The starting design was a 66-residue minibinder that laid its first helix, the following loop and the start of its second helix against a PilZ domain-containing protein from Bacteroidota.

Target: MKEPVIVQKNIKGKVRLEDKYDYTVNLTIGLAEGGDFYLVIDFIDLTMEGLKIVAQLSKLQRRLSIKSEIIDKEQYNITHIVVTKFSSNSNLAMTWECLSDDPSLYDNIVIE

Starting design: GLSREEEERLREKYWAQVRFGIRALEKGKKVRKYFSEERLEEIARVFREAGDEEKYRLAMRLLRSD

The first helix ran along target Pro103 to Ile111, while the loop met target Lys2, Val5 and the stretch from Leu31 to Gly34. All structures and binding effects were computed, not measured. Each candidate was compared with its parent, the best design up to that point.

## Candidate 1: F20H

F20H replaced a first-helix phenylalanine that rested against target Leu31, Ile109 and Ile111. The prediction was strongly unfavorable. No reliable pose emerged, probably because the smaller, more polar histidine suited this hydrophobic patch poorly.

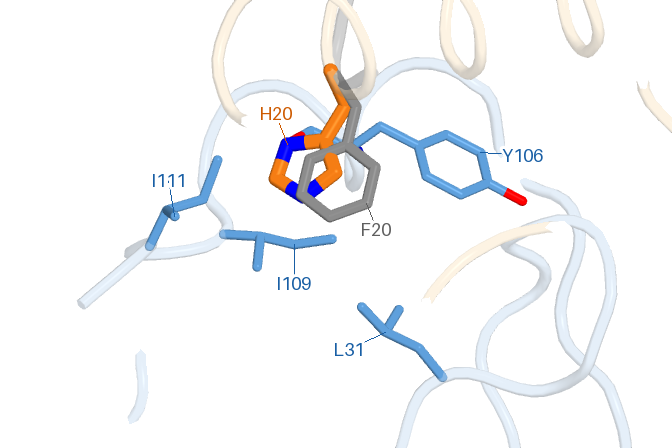
F20H overlaid on the parent's pose, with the old side chain gray, the new one orange, and target Leu31, Tyr106, Ile109 and Ile111 blue. These views use one predicted model apiece and draw its polar contacts as dashes; the text follows the consensus of the predictions, so the two can differ.

## Candidate 2: R23E

R23E changed an arginine that touched target Ile111 and hydrogen-bonded to the backbone of target Tyr106 and Ile109. If tested, it would be expected to trail the parent. Its placement was uncertain; glutamate cannot donate hydrogen bonds to backbone carbonyls, which may explain the loss.

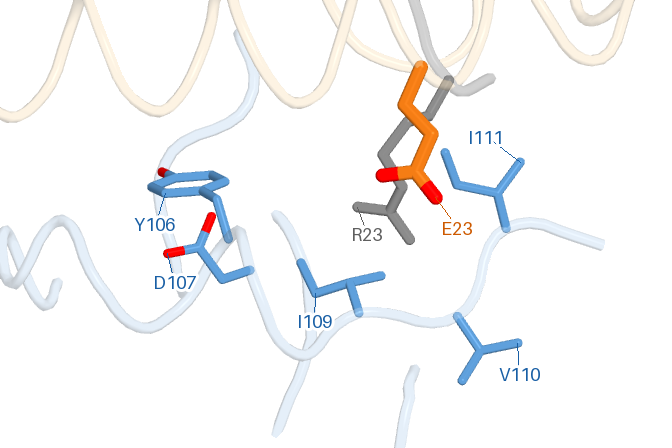
R23E beside target Tyr106, Ile109 and Ile111.

## Candidate 3: G1S and R9Y

G1S altered the free amino terminus, and R9Y replaced an arginine that paired with target Asp101 but lay near target Arg63. In short, predicted binding was much better, and this became the parent.

Tyr9 hydrogen-bonded to target Asp101 and leaned on target Pro103, while Ser1 made no lasting contact. Binder Lys29 lost its bond to target Glu112. Relief of charge repulsion plausibly helped, though neither substitution was tried alone.

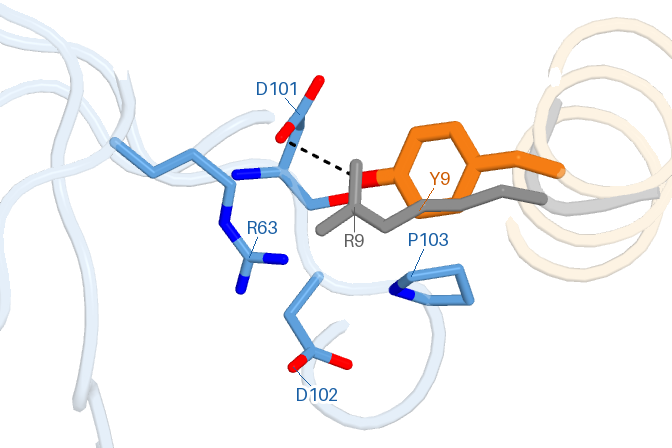
R9Y with target Arg63, Asp101 and Pro103.

## Candidate 4: A16S, R23E and A24Y

A16S changed an alanine lying against target Pro103 and Tyr106, R23E removed the backbone-binding arginine, and A24Y enlarged an alanine grazing target Ile111. For predicted binding, the combination was very harmful. It gave no dependable pose. R23E had already hurt alone, and the others' share remained unknown.

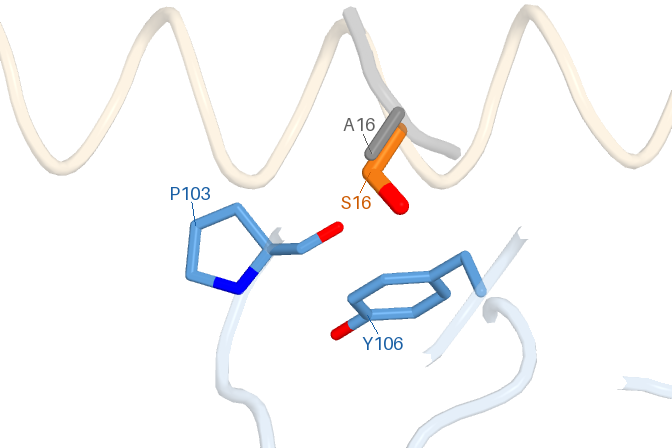
A16S overlaid on the parent's pose, near target Pro103 and Tyr106.

## Candidate 5: F20A and Y34F

F20A removed the ring now covering target Gly34, Gly35, Ile109 and Ile111. Y34F trimmed a loop tyrosine whose backbone bonded to that of target Gly34. The computed effect was highly unfavorable, with no convincing placement. Since a backbone bond needs no side-chain hydroxyl, losing Phe20 was the likelier cause.

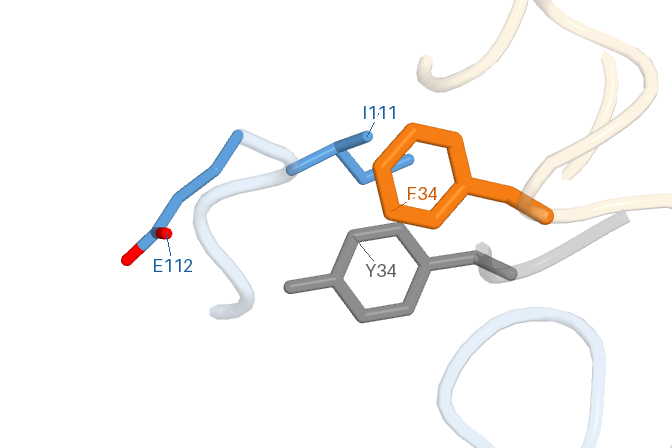
Y34F with target Ile111 and Glu112.

## Candidate 6: Y9L, E12V and R39Y

Y9L replaced the tyrosine bonded to target Asp101, E12V a glutamate against target Pro103, and R39Y a second-helix arginine now only brushing target Glu33. In a test, this candidate would be expected to beat the parent, and all three substitutions were carried forward.

Leu9 made no steady contact, Val12 stayed on target Pro103, and Tyr39 covered target Glu33 and Gly34. Binder Lys29, Lys33 and Tyr34 regained target Glu112, Val5 and Leu31, respectively, while binder Ala16 left target Pro103. Better seating of the loop may have outweighed the lost Tyr9 bonds.

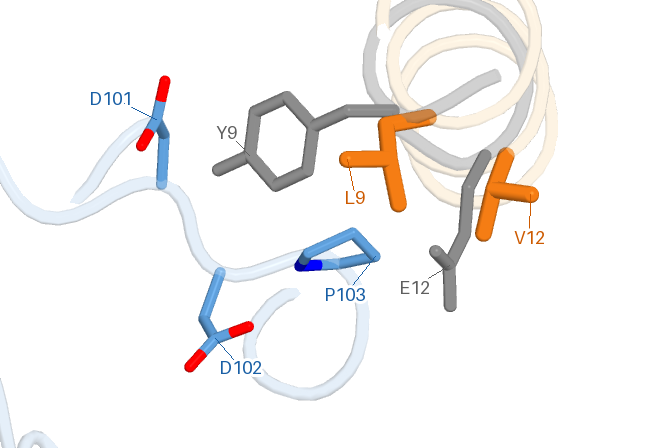
Y9L and E12V near target Asp101 and Pro103.

## Candidate 7: K13R and F35S

K13R changed a lysine that formed salt bridges with target Asp36 and Asp101, and F35S removed a ring from target Gly34. Put briefly, the prediction was far worse. No trustworthy pose resulted; lost loop packing or arginine's bulkier tip could have been responsible.

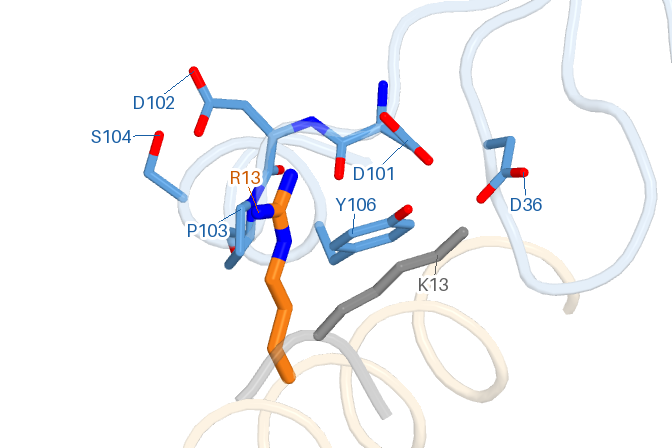
K13R overlaid on the parent's pose, with target Asp36, Asp101 and Tyr106.

## Candidate 8: A24F and R32Y

A24F enlarged the alanine beside target Ile111, and R32Y replaced a loop arginine whose backbone bonded to target Lys2. For modelled binding, the pair was severely harmful. The pose was unresolved, so crowding by a rigid ring at position 24 remained a guess.

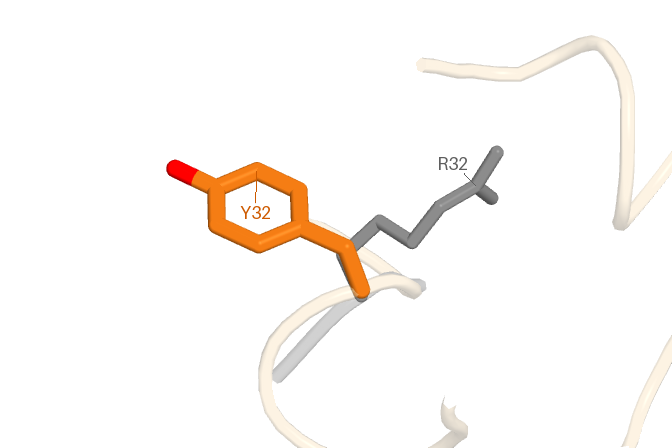
R32Y overlaid on the parent's pose, with no target residue near enough to draw.

## Candidate 9: F20L and Y39R

F20L exchanged the ring against target Ile109 and Ile111, while Y39R reverted the tyrosine over target Glu33 and Gly34. The forecast was sharply unfavorable, without a credible pose. Leucine may have lacked the breadth of phenylalanine, although losing Tyr39 could also have mattered.

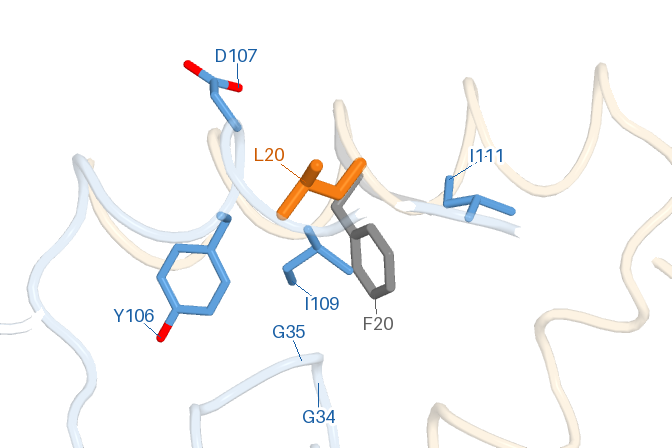
F20L overlaid on the parent's pose, among target Gly34, Gly35, Ile109 and Ile111.

## Candidate 10: K13R, R23K and Y39M

K13R altered the bridge to target Asp36 and Asp101, R23K the donor to the target backbone, and Y39M the ring on target Glu33 and Gly34. If tested, this set would be expected to fall far behind the parent. It could not be placed reliably despite preserving every charge, suggesting that side-chain shape mattered too.

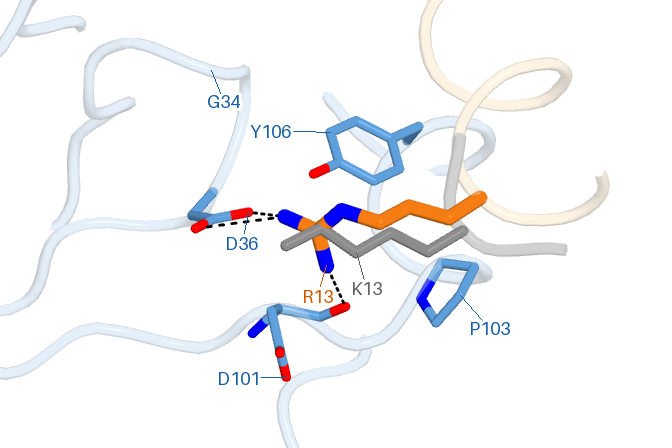
K13R beside target Asp36, Asp101 and Tyr106.

## Candidate 11: R32M and K33M

R32M and K33M neutralized loop residues that met target Lys2 and Val5, respectively. Summed up, predicted binding was much worse.

Both methionines bonded to target Lys2 through their backbones, but position 33 no longer touched target Val5. Binder Lys13, Tyr34 and Ser36 also lost packing against target Asp101, Leu31 and Lys2, respectively. The charged side chains may have helped position the loop.

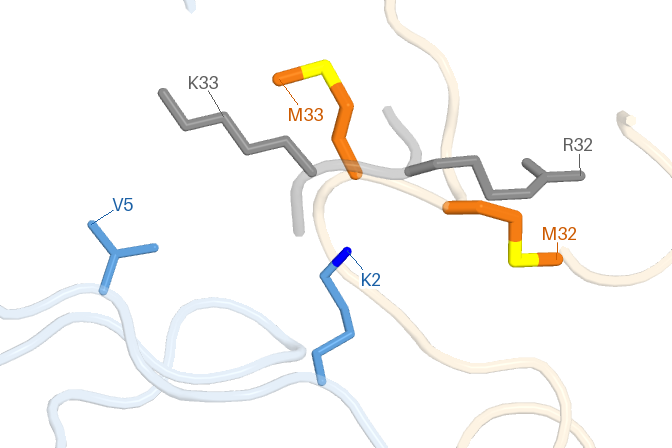
R32M and K33M with target Lys2 and Val5.

## Candidate 12: K29H, R32Y and Y39S

K29H replaced a lysine reaching target Ile111 and Glu112, R32Y the arginine by target Lys2, and Y39S the tyrosine on target Glu33 and Gly34. For computed binding, these were very damaging. No clear pose formed, perhaps because histidine and serine could not reach the old partners.

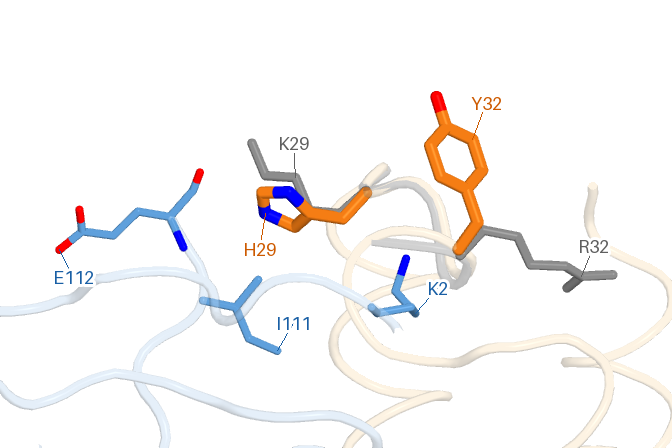
K29H and R32Y overlaid on the parent's pose, with target Lys2, Ile111 and Glu112.

## Candidate 13: F35M and S36R

F35M changed the phenylalanine on target Gly34, and S36R a serine hydrogen-bonded to target Glu33. The modelled effect was heavily unfavorable, and the placement doubtful. Arginine may have been too large here, or the loop may have needed its ring.

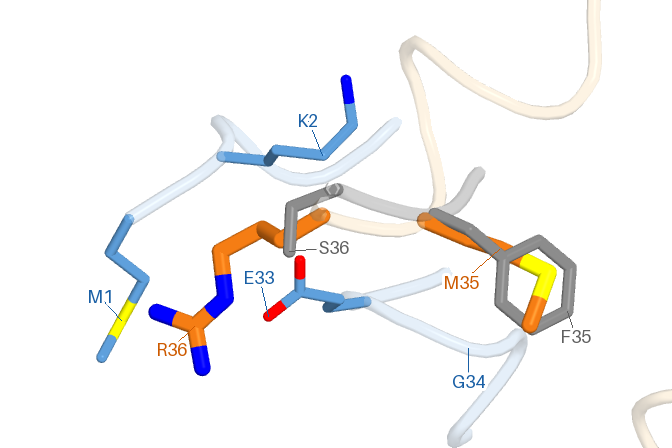
F35M and S36R overlaid on the parent's pose, near target Lys2, Glu33 and Gly34.

## Candidate 14: A24L

A24L extended the alanine that scarcely reached target Ile111. Put to a test, it would be expected to come out ahead of the parent, and it was kept.

Leu24 settled against target Ile111. Binder Arg23 gained a bond to the backbone of target Asp107 and binder Tyr34 reached target Val5, while binder Lys29 lost packing on target Glu112. Leucine probably filled a hydrophobic gap. The earlier aromatics may have been too bulky, but neither came alone.

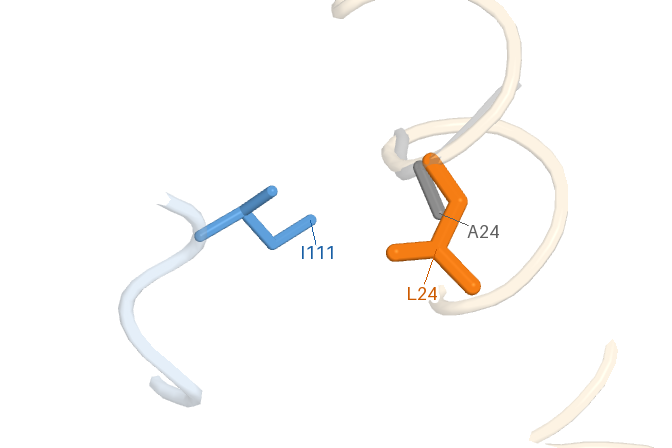
A24L beside target Ile111.

## Candidate 15: Q17N, R19K and Y34M

Q17N shortened a glutamine bonded to target Gly34 and Asp36, R19K altered the salt bridge to target Asp107, and Y34M removed a ring from target Val5 and Leu31. The prediction, in brief, was far worse. Without a secure pose, reduced polar reach and lost packing were both possible explanations.

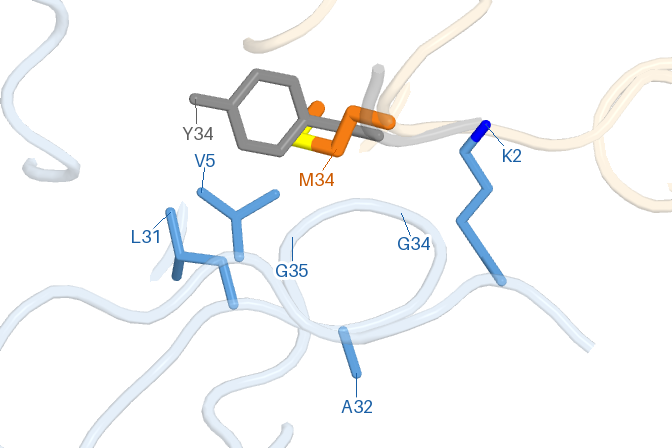
Y34M overlaid on the parent's pose, with target Val5, Leu31 and Gly34.

## Candidate 16: V12Y, R23A and K29R

V12Y enlarged the valine on target Pro103, R23A removed the arginine bonded to target Tyr106, Asp107 and Ile109, and K29R changed the lysine by target Ile111 and Glu112. For predicted binding, the trio was highly detrimental. No firm pose appeared, and losing Arg23's hydrogen bonds was a likely contributor.

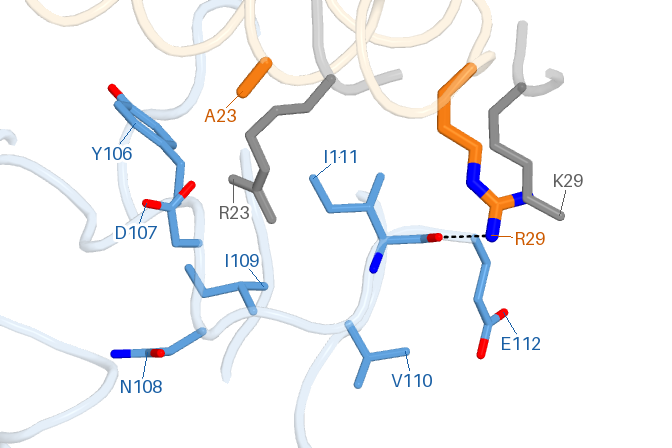
R23A and K29R along target Tyr106 to Glu112.

## What the predictions favored

Candidate 14 was the best overall, predicted to bind far better than the start. It carried G1S, R9L, E12V, A24L and R39Y.

Final design: SLSREEEELLRVKYWAQVRFGIRLLEKGKKVRKYFSEEYLEEIARVFREAGDEEKYRLAMRLLRSD

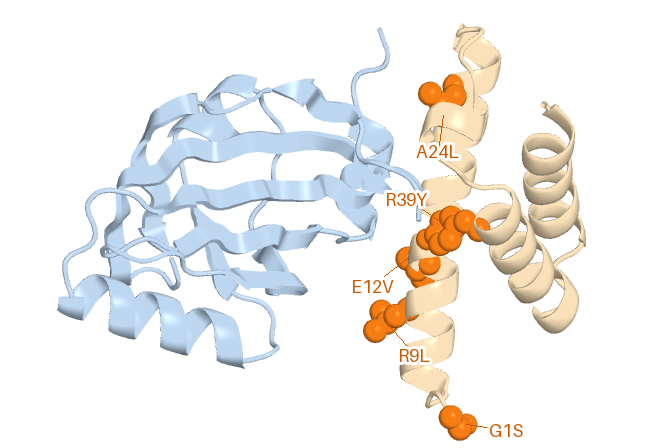
The final complex, with the target pale blue, the binder pale orange, and side chains differing from the start as orange spheres.

The predictions favored hydrophobic cover around target Ile109 and Ile111, supplied by aromatic Phe20 and aliphatic Leu24, with Arg23 donating hydrogen bonds to the nearby target backbone. Single substitutions supported these three binder positions.

Elsewhere, the evidence came from combinations. It favored retaining binder Lys13, Gln17 and Arg19 opposite the target's aspartates, with uncharged Leu9 and compact Val12 earlier in the helix. Around target Glu33 and Gly34, it favored small, polar Ser36 and rings at binder positions 34, 35 and 39, alongside the loop's Lys29, Arg32 and Lys33.

The predictions argued against shrinking binder Phe20, replacing Arg23 or turning both Arg32 and Lys33 into methionine, and against assuming that a substitution of like charge would be harmless.